Side-chain replacements in a minibinder against a sigma-70 family sigma factor

The target was a sigma-70 family RNA polymerase sigma factor from a Saprospiraceae bacterium: MDIPAVDEGMVRLLREGDRKAVNTFVDRYGQFMYHVCYKVLLNTDEAEEATQDAVMKVIQAIENFKLKSSFKAWCYTIAFRTAIDYKRKVRKHVDLEGEYELANEDMADDNIHYDETKQGIQLLMRHLDDESRMVISLFYLEEKNIREVIALTGLTESNVKIKLFRARKEMTKHADKYFEKV

The starting design was a 71-residue minibinder: DDSIRYFLSDLAAVAKANGNEELAAKFAGMTPDEFRDILRAIMDLPMDSIDDDDSELDQIFRIMLKAFFGQ

Computed backbone of the complex, before any changes:
Amino acid sequence: MDIPAVDEGMVRLLREGDRKAVNTFVDRYGQFMYHVCYKVLLNTDEAEEATQDAVMKVIQAIENFKLKSSFKAWCYTIAFRTAIDYKRKVRKHVDLEGEYELANEDMADDNIHYDETKQGIQLLMRHLDDESRMVISLFYLEEKNIREVIALTGLTESNVKIKLFRARKEMTKHADKYFEKV
Amino acid sequence: DDSIRYFLSDLAAVAKANGNEELAAKFAGMTPDEFRDILRAIMDLPMDSIDDDDSELDQIFRIMLKAFFGQ
Repeated sequence: MDIPAVDEGMVRLLREGDRKAVNTFVDRYGQFMYHVCYKVLLNTDEAEEATQDAVMKVIQAIENFKLKSSFKAWCYTIAFRTAIDYKRKVRKHVDLEGEYELANEDMADDNIHYDETKQGIQLLMRHLDDESRMVISLFYLEEKNIREVIALTGLTESNVKIKLFRARKEMTKHADKYFEKV
Repeated sequence: DDSIRYFLSDLAAVAKANGNEELAAKFAGMTPDEFRDILRAIMDLPMDSIDDDDSELDQIFRIMLKAFFGQ
């Protein structure tokens, strides 16, 4: 999704709480942030609620945004963390029996044949800690270089590289194991 | 093998959408056995390859992730 770069004027109006700037922000970034939340939650209603929360968090935190940084990457980070927090706070296994989280991993292999591969990798991403998921998303999906990932995450270079290495290895190992079944 | 062929079709489409016509063509002509070999090669990549993401294997892994996350 191609989103226009934010300018300094828009950021200043967002900081002032200008209603038109807020509406413009939602119009331009709402669907992008929804997509980010949906990748984490895999549920339309939950992603909509998390997106609403993430939009509010961007507005509330806009004072902290550094104008020389990528606004899109900053919004991505907030949306991603909001979705993770939403998932933890909402009792998905209302589940209060506790079985859905474990059974969800095991039950995923009963899905339609084509979707099994996508679900398998998505389940693998869910087993990574929050920092690893963010690092992988920034480096591989948003195509940030290592220095940009360090700046956005606050992690050390060694930590970023280790997380990328382990995640890549684990994801391909699970994909290889899945495709051996056929 | 049918699961792999369907996935390869998705990878070709994602690669094309991301402007990588060479990889799109490679995925379109790839056999399931070649794909399995590529997965194993990616799994065995050393840690110091992380900084050097020009390699074809890194580009393939990147496209795989984009396909899984609908990008």

The site was mostly helical. In the starting model, binder helices 1 and 3 met around target Phe179, and helix 1 also reached target Tyr114. The loop after helix 3 ran along the target from Lys161 to Arg168, while helix 4 lay against target Ile121, Met125, Tyr140 and Met171.

All structures and binding outcomes described here were predicted by computation, and none came from an experiment. Each trial made one or more replacements in the binder and was compared with the reference, meaning the best design up to that point.

Trial 1. With p.Ser49Ile, predicted binding was reduced, and the starting design remained the reference. Ser49, in the binder loop, had formed a hydrogen bond with target Arg168, whereas isoleucine found no lasting contact. The backbone hydrogen bond to that arginine also moved from binder Pro46 to Leu45. A small hydroxyl side chain probably suited the charged guanidinium group better than a branched hydrocarbon did.

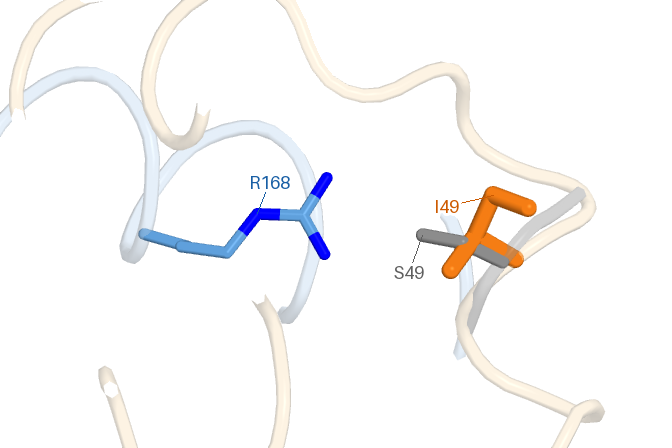
The p.Ser49Ile replacement beside target Arg168, with the old side chain in gray, the new one in orange and the target in blue. Each close-up shows one of several predicted models, with close polar atoms joined by dashes; some don't hold up in repeat predictions, and the text doesn't count them.

Trial 2. Predicted affinity fell with p.Leu45Phe, which was discarded. Like leucine, the new loop residue rested against target Arg168, and it added a backbone hydrogen bond there. However, binder Pro46 and Ser49 both lost their hydrogen bonds to the same arginine. Making room for the ring may have disturbed the polar contacts of the loop.

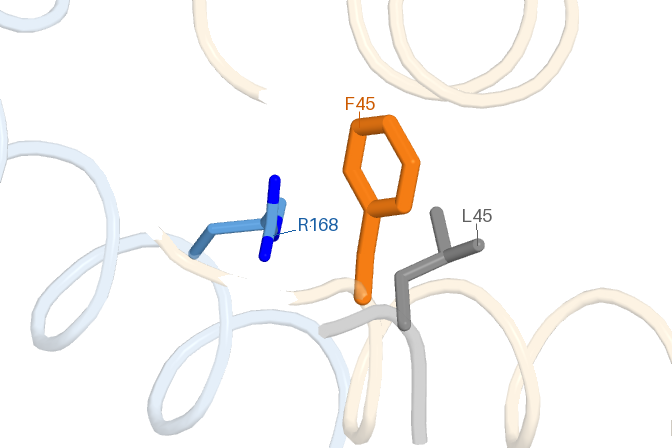
The p.Leu45Phe replacement with target Arg168.

Trial 3. The replacement p.Pro46Lys left predicted binding essentially unchanged and was not kept. The proline backbone had accepted a hydrogen bond from target Arg168, while lysine only grazed target Phe165 and Arg168. In this reference, the loop apparently could do without both the proline ring and that bond.

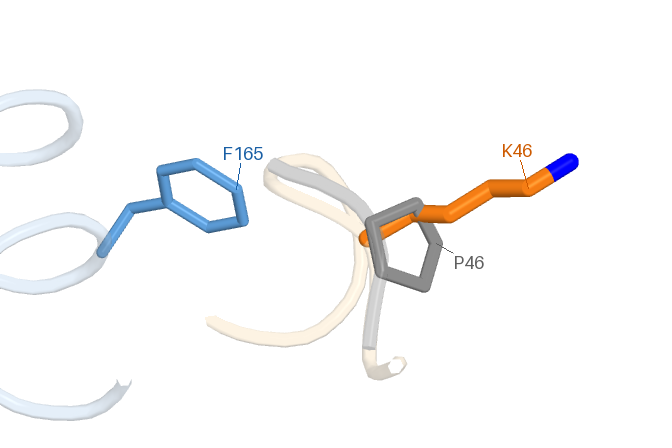
The p.Pro46Lys replacement with target Phe165.

Trial 4. Together, p.Asp58Asn and p.Phe68Leu improved predicted binding, and both helix 4 replacements entered the reference. At binder position 58, a salt bridge to target Arg168 became a hydrogen bond from a neutral amide. Binder Leu68 preserved the contacts of phenylalanine with target Lys118 and Ile121, along with the backbone hydrogen bond to Gln122. Elsewhere, binder Ser3 reached target Phe179 and binder Phe69 reached target Met171, while some contacts with target Lys39 and Leu141 disappeared. Helix 4 may have settled more favorably, but neither replacement could be credited separately.

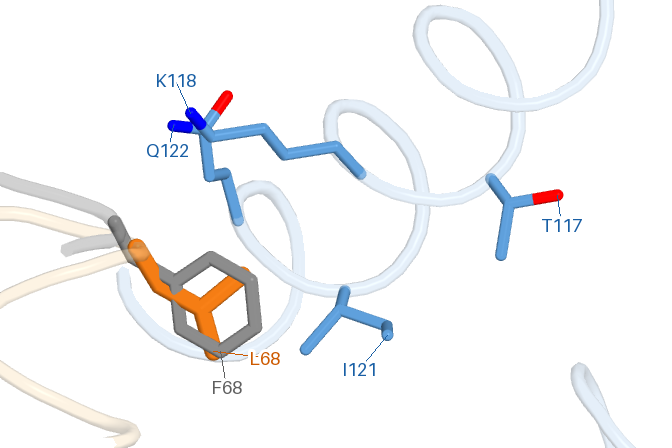
The p.Phe68Leu replacement with target Thr117, Lys118, Ile121 and Gln122.

Trial 5. In helix 1, p.Phe7Met was predicted to be harmless, and the reference stayed as it was. Phenylalanine had touched both Tyr114 and Phe179 of the target, and methionine retained only Phe179. A flexible hydrophobic side chain seemed an adequate substitute for the ring.

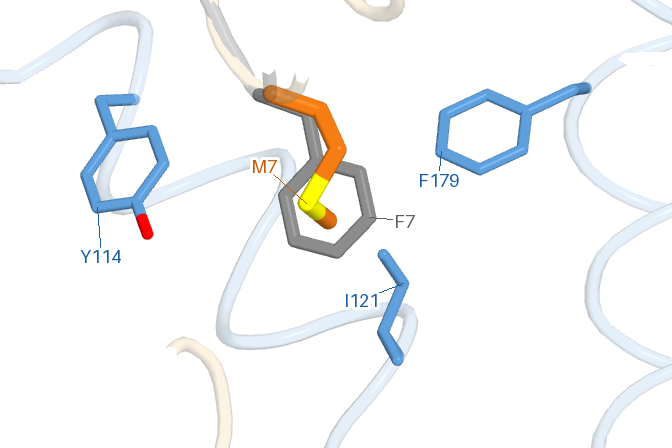
The p.Phe7Met replacement with target Tyr114, Ile121 and Phe179.

Trial 6. Predicted affinity held steady with p.Asn58Gln, so asparagine was retained. The longer amide kept the hydrogen bond to target Arg168 and also reached target Tyr140, lying against it and forming another hydrogen bond. Meanwhile, binder Ser3 lost contact with target Phe179, and binder Asp10 lost its packing against target Tyr114. These losses in helix 1 may have offset the local gain.

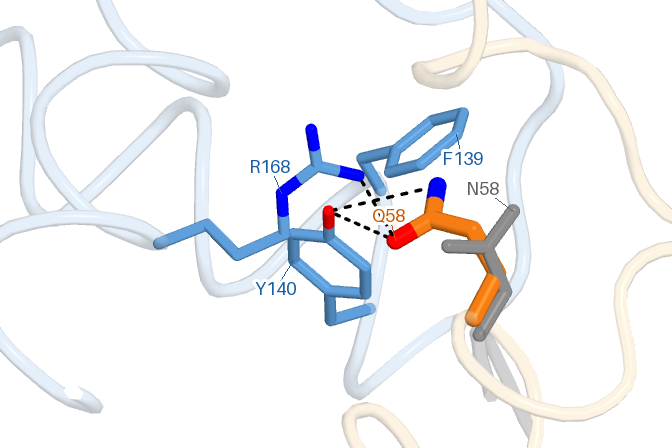
The p.Asn58Gln replacement with target Phe139, Tyr140 and Arg168.

Trial 7. Predicted affinity rose with p.Asp2Asn, which was carried forward. Near the binder's N terminus, aspartate had lacked a consistent partner, whereas asparagine sat against target Asp110 and formed a hydrogen bond with it. Exchanging a negative charge for a hydrogen-bond donor plausibly let this end approach the acidic residue. Binder Tyr6 also gained contact with target Asp110, and binder Asp37 with target Phe80. The predicted gain came even though binder Lys26 now lay near another positive charge, target Arg81.

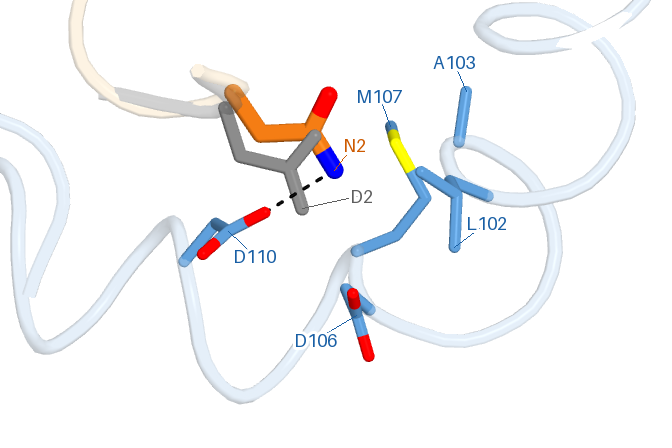
The p.Asp2Asn replacement with target Asp106, Met107 and Asp110, the old binder superimposed on the new pose.

Trial 8. With p.Phe69Met, predicted binding was unchanged, and the replacement was set aside. At the end of binder helix 4, phenylalanine had contacted target Gln122, Met125, Leu141 and Met171, of which methionine kept Gln122 and Met125. Target Thr172 also exchanged its contact with binder Phe61 for contacts with binder Leu39 and Met43. The wider reach of the ring appeared dispensable.

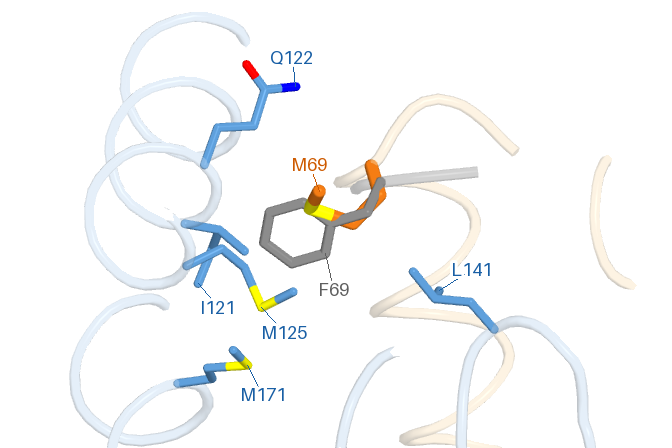
The p.Phe69Met replacement with target Ile121, Gln122, Met125, Leu141 and Met171.

Trial 9. The replacement p.Ser3Pro was predicted to be helpful and became part of the reference. Serine had touched target Tyr114 and Phe179 and formed a hydrogen bond with the Tyr114 backbone. Proline gave up that bond and nestled among target Asp110, His113, Tyr114 and Val182. Proline is often well accommodated in the first turn of a helix, so it may have steadied helix 1 while offering a compact nonpolar surface. Farther away, binder Arg36 gained a salt bridge to target Asp176, and binder Asp10 lost one to target Lys118.

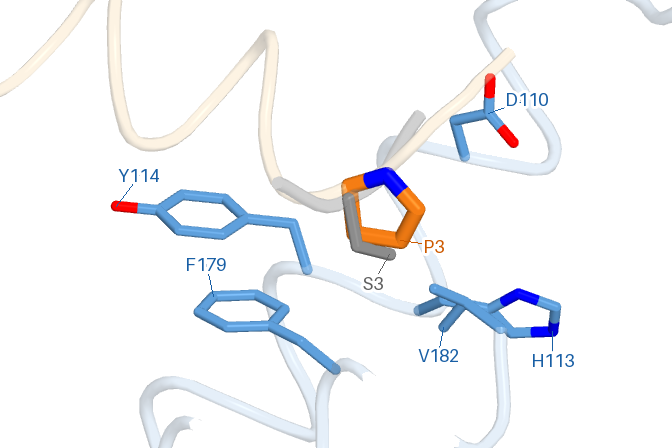
The p.Ser3Pro replacement with target Asp110, His113, Tyr114, Phe179 and Val182.

Trial 10. Predicted affinity fell sharply with p.Phe61Met, and phenylalanine was retained. Both side chains, projecting from helix 4, contacted target Tyr140, Arg168, Met171 and Thr172, so the identity of the neighbors did not explain the loss. One possibility was that a broad, rigid ring filled this space more completely than a flexible thioether, and interacted better with the target's tyrosine and arginine.

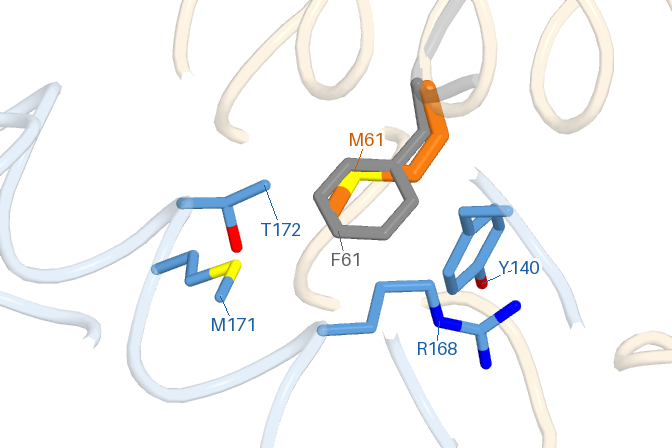
The p.Phe61Met replacement with target Tyr140, Arg168, Met171 and Thr172, the old binder superimposed on the new pose.

Trial 11. Also in helix 4, p.Leu57Asn was predicted to be harmful and was dropped. Leucine had leaned against target Tyr76, but asparagine held no persistent contact. The binder moved on the target, with its Pro3 losing target His113 and Tyr114 and its Tyr6 losing target Asp110. The hydrophobic side chain at position 57 may therefore have helped to orient the whole binder.

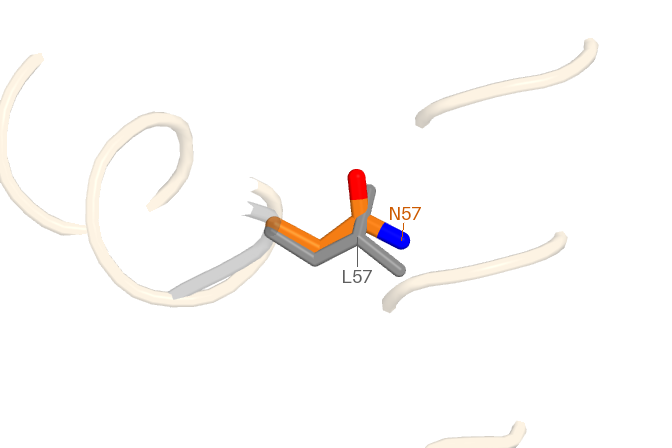
The p.Leu57Asn replacement, with the old binder superimposed on the new pose.

Trial 12. The replacement p.Ala41Asn made no appreciable difference to predicted binding and was not adopted. Alanine, in helix 3, had touched target Tyr76 and Phe80 and made a backbone hydrogen bond to Tyr76. Asparagine maintained none of these, which suggested that they contributed little. Alternatively, the separation of binder Lys26 from target Arg81 in this model may have compensated by easing charge repulsion.

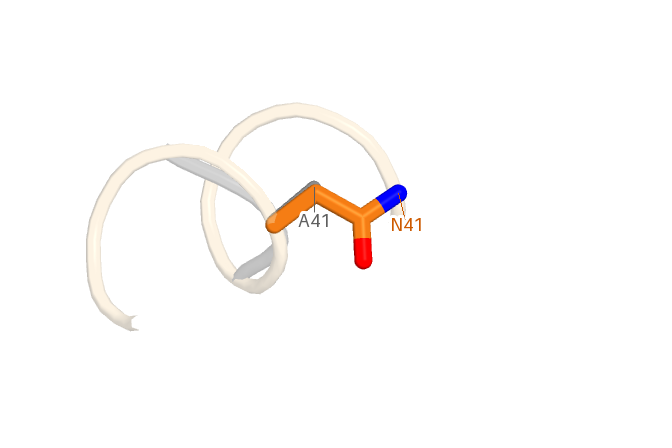
The p.Ala41Asn replacement, with the old binder superimposed on the new pose.

Trial 13. Repeated in the reference that now carried Pro3, p.Phe69Met again left predicted binding unchanged and was not kept. Methionine preserved the contacts with target Gln122 and Met125 and traded target Met171 for Leu141, which binder Leu65 also reached. The agreement between the two backgrounds suggested that either hydrophobic side chain could serve here.

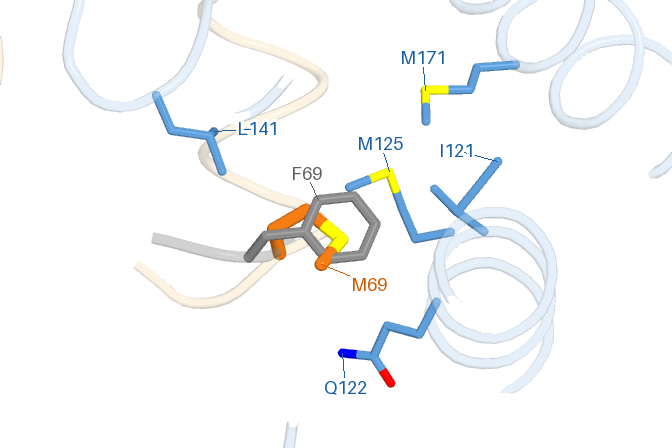
The p.Phe69Met replacement among target Ile121, Gln122, Met125, Leu141 and Met171.

Trial 14. Predicted binding was greatly reduced by p.Pro46Val, so proline stayed. In this reference, it contacted target Lys72 and Ala73 as well as making its backbone hydrogen bond to target Arg168. Valine merely brushed the arginine, and the binder changed position. Loss of the hydrogen bond alone was an unlikely explanation, because lysine had lost it harmlessly in trial 3. The β-branched valine may have fitted the loop conformation poorly, or proline may have mattered more once it had acquired its additional contacts.

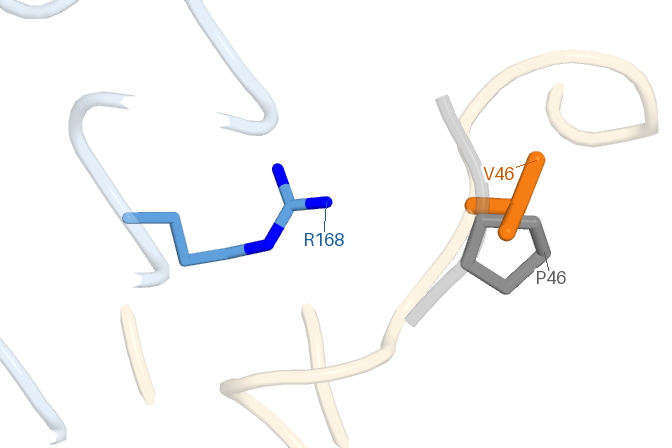
The p.Pro46Val replacement with target Arg168, the old binder superimposed on the new pose.

Trial 15. The replacement p.Tyr6Phe was predicted to be harmless but did not displace the reference. Tyrosine, in helix 1, had formed a hydrogen bond with the backbone of target Met107 and touched target Met107, Asp110, Asn111 and Tyr114. Phenylalanine kept only Asp110 and Tyr114. The hydroxyl group and its extra reach seemed to add little.

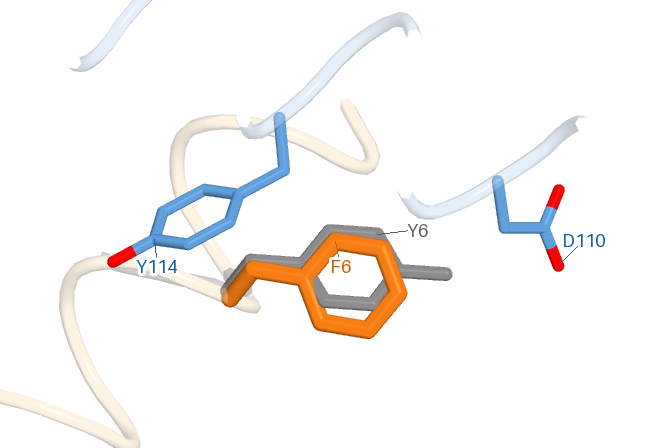
The p.Tyr6Phe replacement with target Asp110 and Tyr114, the old binder superimposed on the new pose.

Trial 16. The combination of p.Leu39Tyr and p.Pro46Phe was predicted to be severely harmful and was rejected. In the reference, Leu39 of helix 3 sat among target Thr172, Ala175, Asp176 and Phe179, while Pro46 of the loop engaged target Lys72, Ala73 and Arg168. The variant could not be placed reliably on the target, so its contacts were unknown. Either large ring might have crowded its site, but their effects could not be separated.

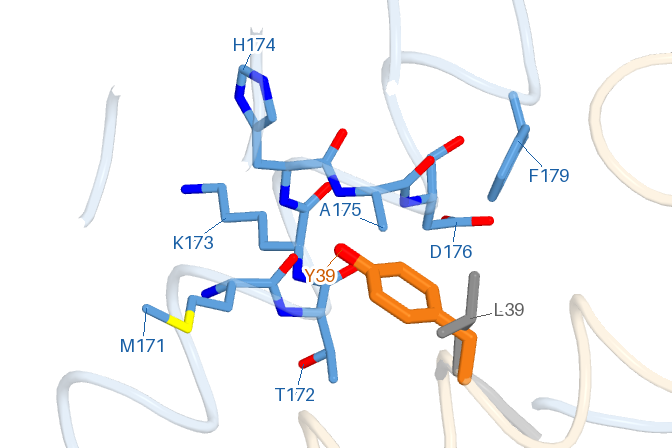
The p.Leu39Tyr replacement with target Thr172, Ala175, Asp176 and Phe179, the variant superimposed on the earlier design's pose.

Trial 17. When p.Phe7Ile was paired with p.Phe35Met, predicted affinity fell, and neither was kept. Binder Ile7 still touched target Tyr114 and Phe179, whereas Met35 in helix 3 lost the contact that phenylalanine had made with target Phe179. Binder Arg36 gained a contact with that ring. Poorer aromatic packing around it was a plausible cause, although the pair did not reveal which replacement was responsible.

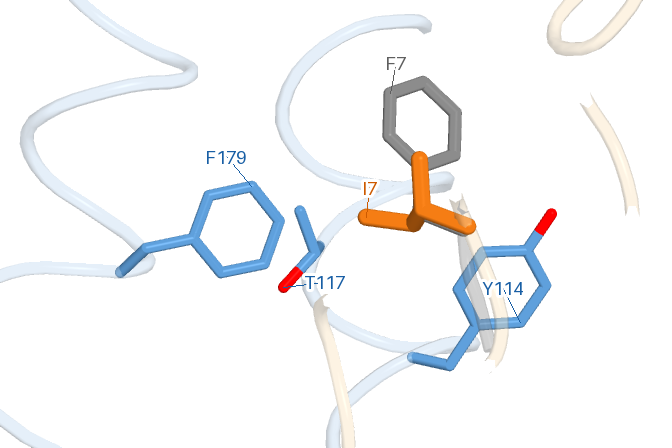
The p.Phe7Ile replacement with target Tyr114, Thr117 and Phe179.

The best design overall was the reference established in trial 9, carrying p.Asp2Asn, p.Ser3Pro, p.Asp58Asn and p.Phe68Leu. Its predicted binding was greatly improved over the start, and its interface was modelled with confidence.

Its sequence was: DNPIRYFLSDLAAVAKANGNEELAAKFAGMTPDEFRDILRAIMDLPMDSIDDDDSELNQIFRIMLKALFGQ

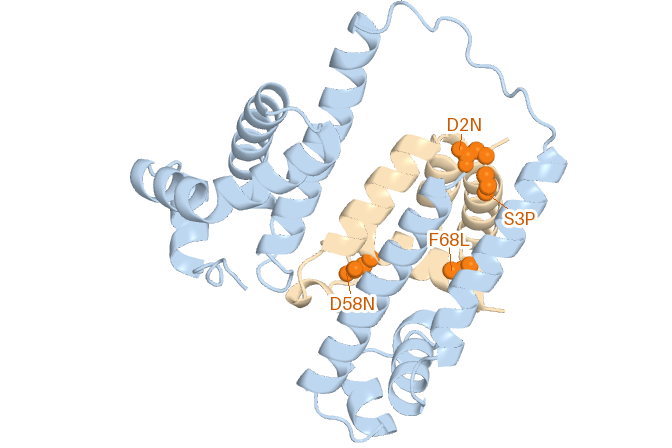
The whole final complex, with the target in pale blue, the binder in pale orange and the side chains that differ from the start as orange spheres.

Against this target, the predictions favored well-fitted hydrophobic anchors. The clearest was binder Phe61, an aromatic ring set against target Tyr140, Arg168, Met171 and Thr172, followed by binder Leu57 against target Tyr76. Around target Arg168, they favored a binder loop with Leu45, Pro46 and a hydrogen-bonding Ser49. At the N terminus, they favored a neutral amide at binder position 2 facing target Asp110, and proline at position 3 beside target His113 and Tyr114. Binder Asn58 and Leu68 were favored as a pair, and the case for keeping binder Phe35 and Leu39 near target Phe179 likewise rested on paired replacements.

The predictions allowed more freedom elsewhere in the binder, accepting phenylalanine at position 6, methionine at 7 or 69, asparagine at 41 and glutamine at 58. They argued against methionine at 61, a polar asparagine at 57, and phenylalanine at 45, valine at 46 or isoleucine at 49 in the loop. They also argued against introducing large rings at both 39 and 46, or removing the rings at both 7 and 35.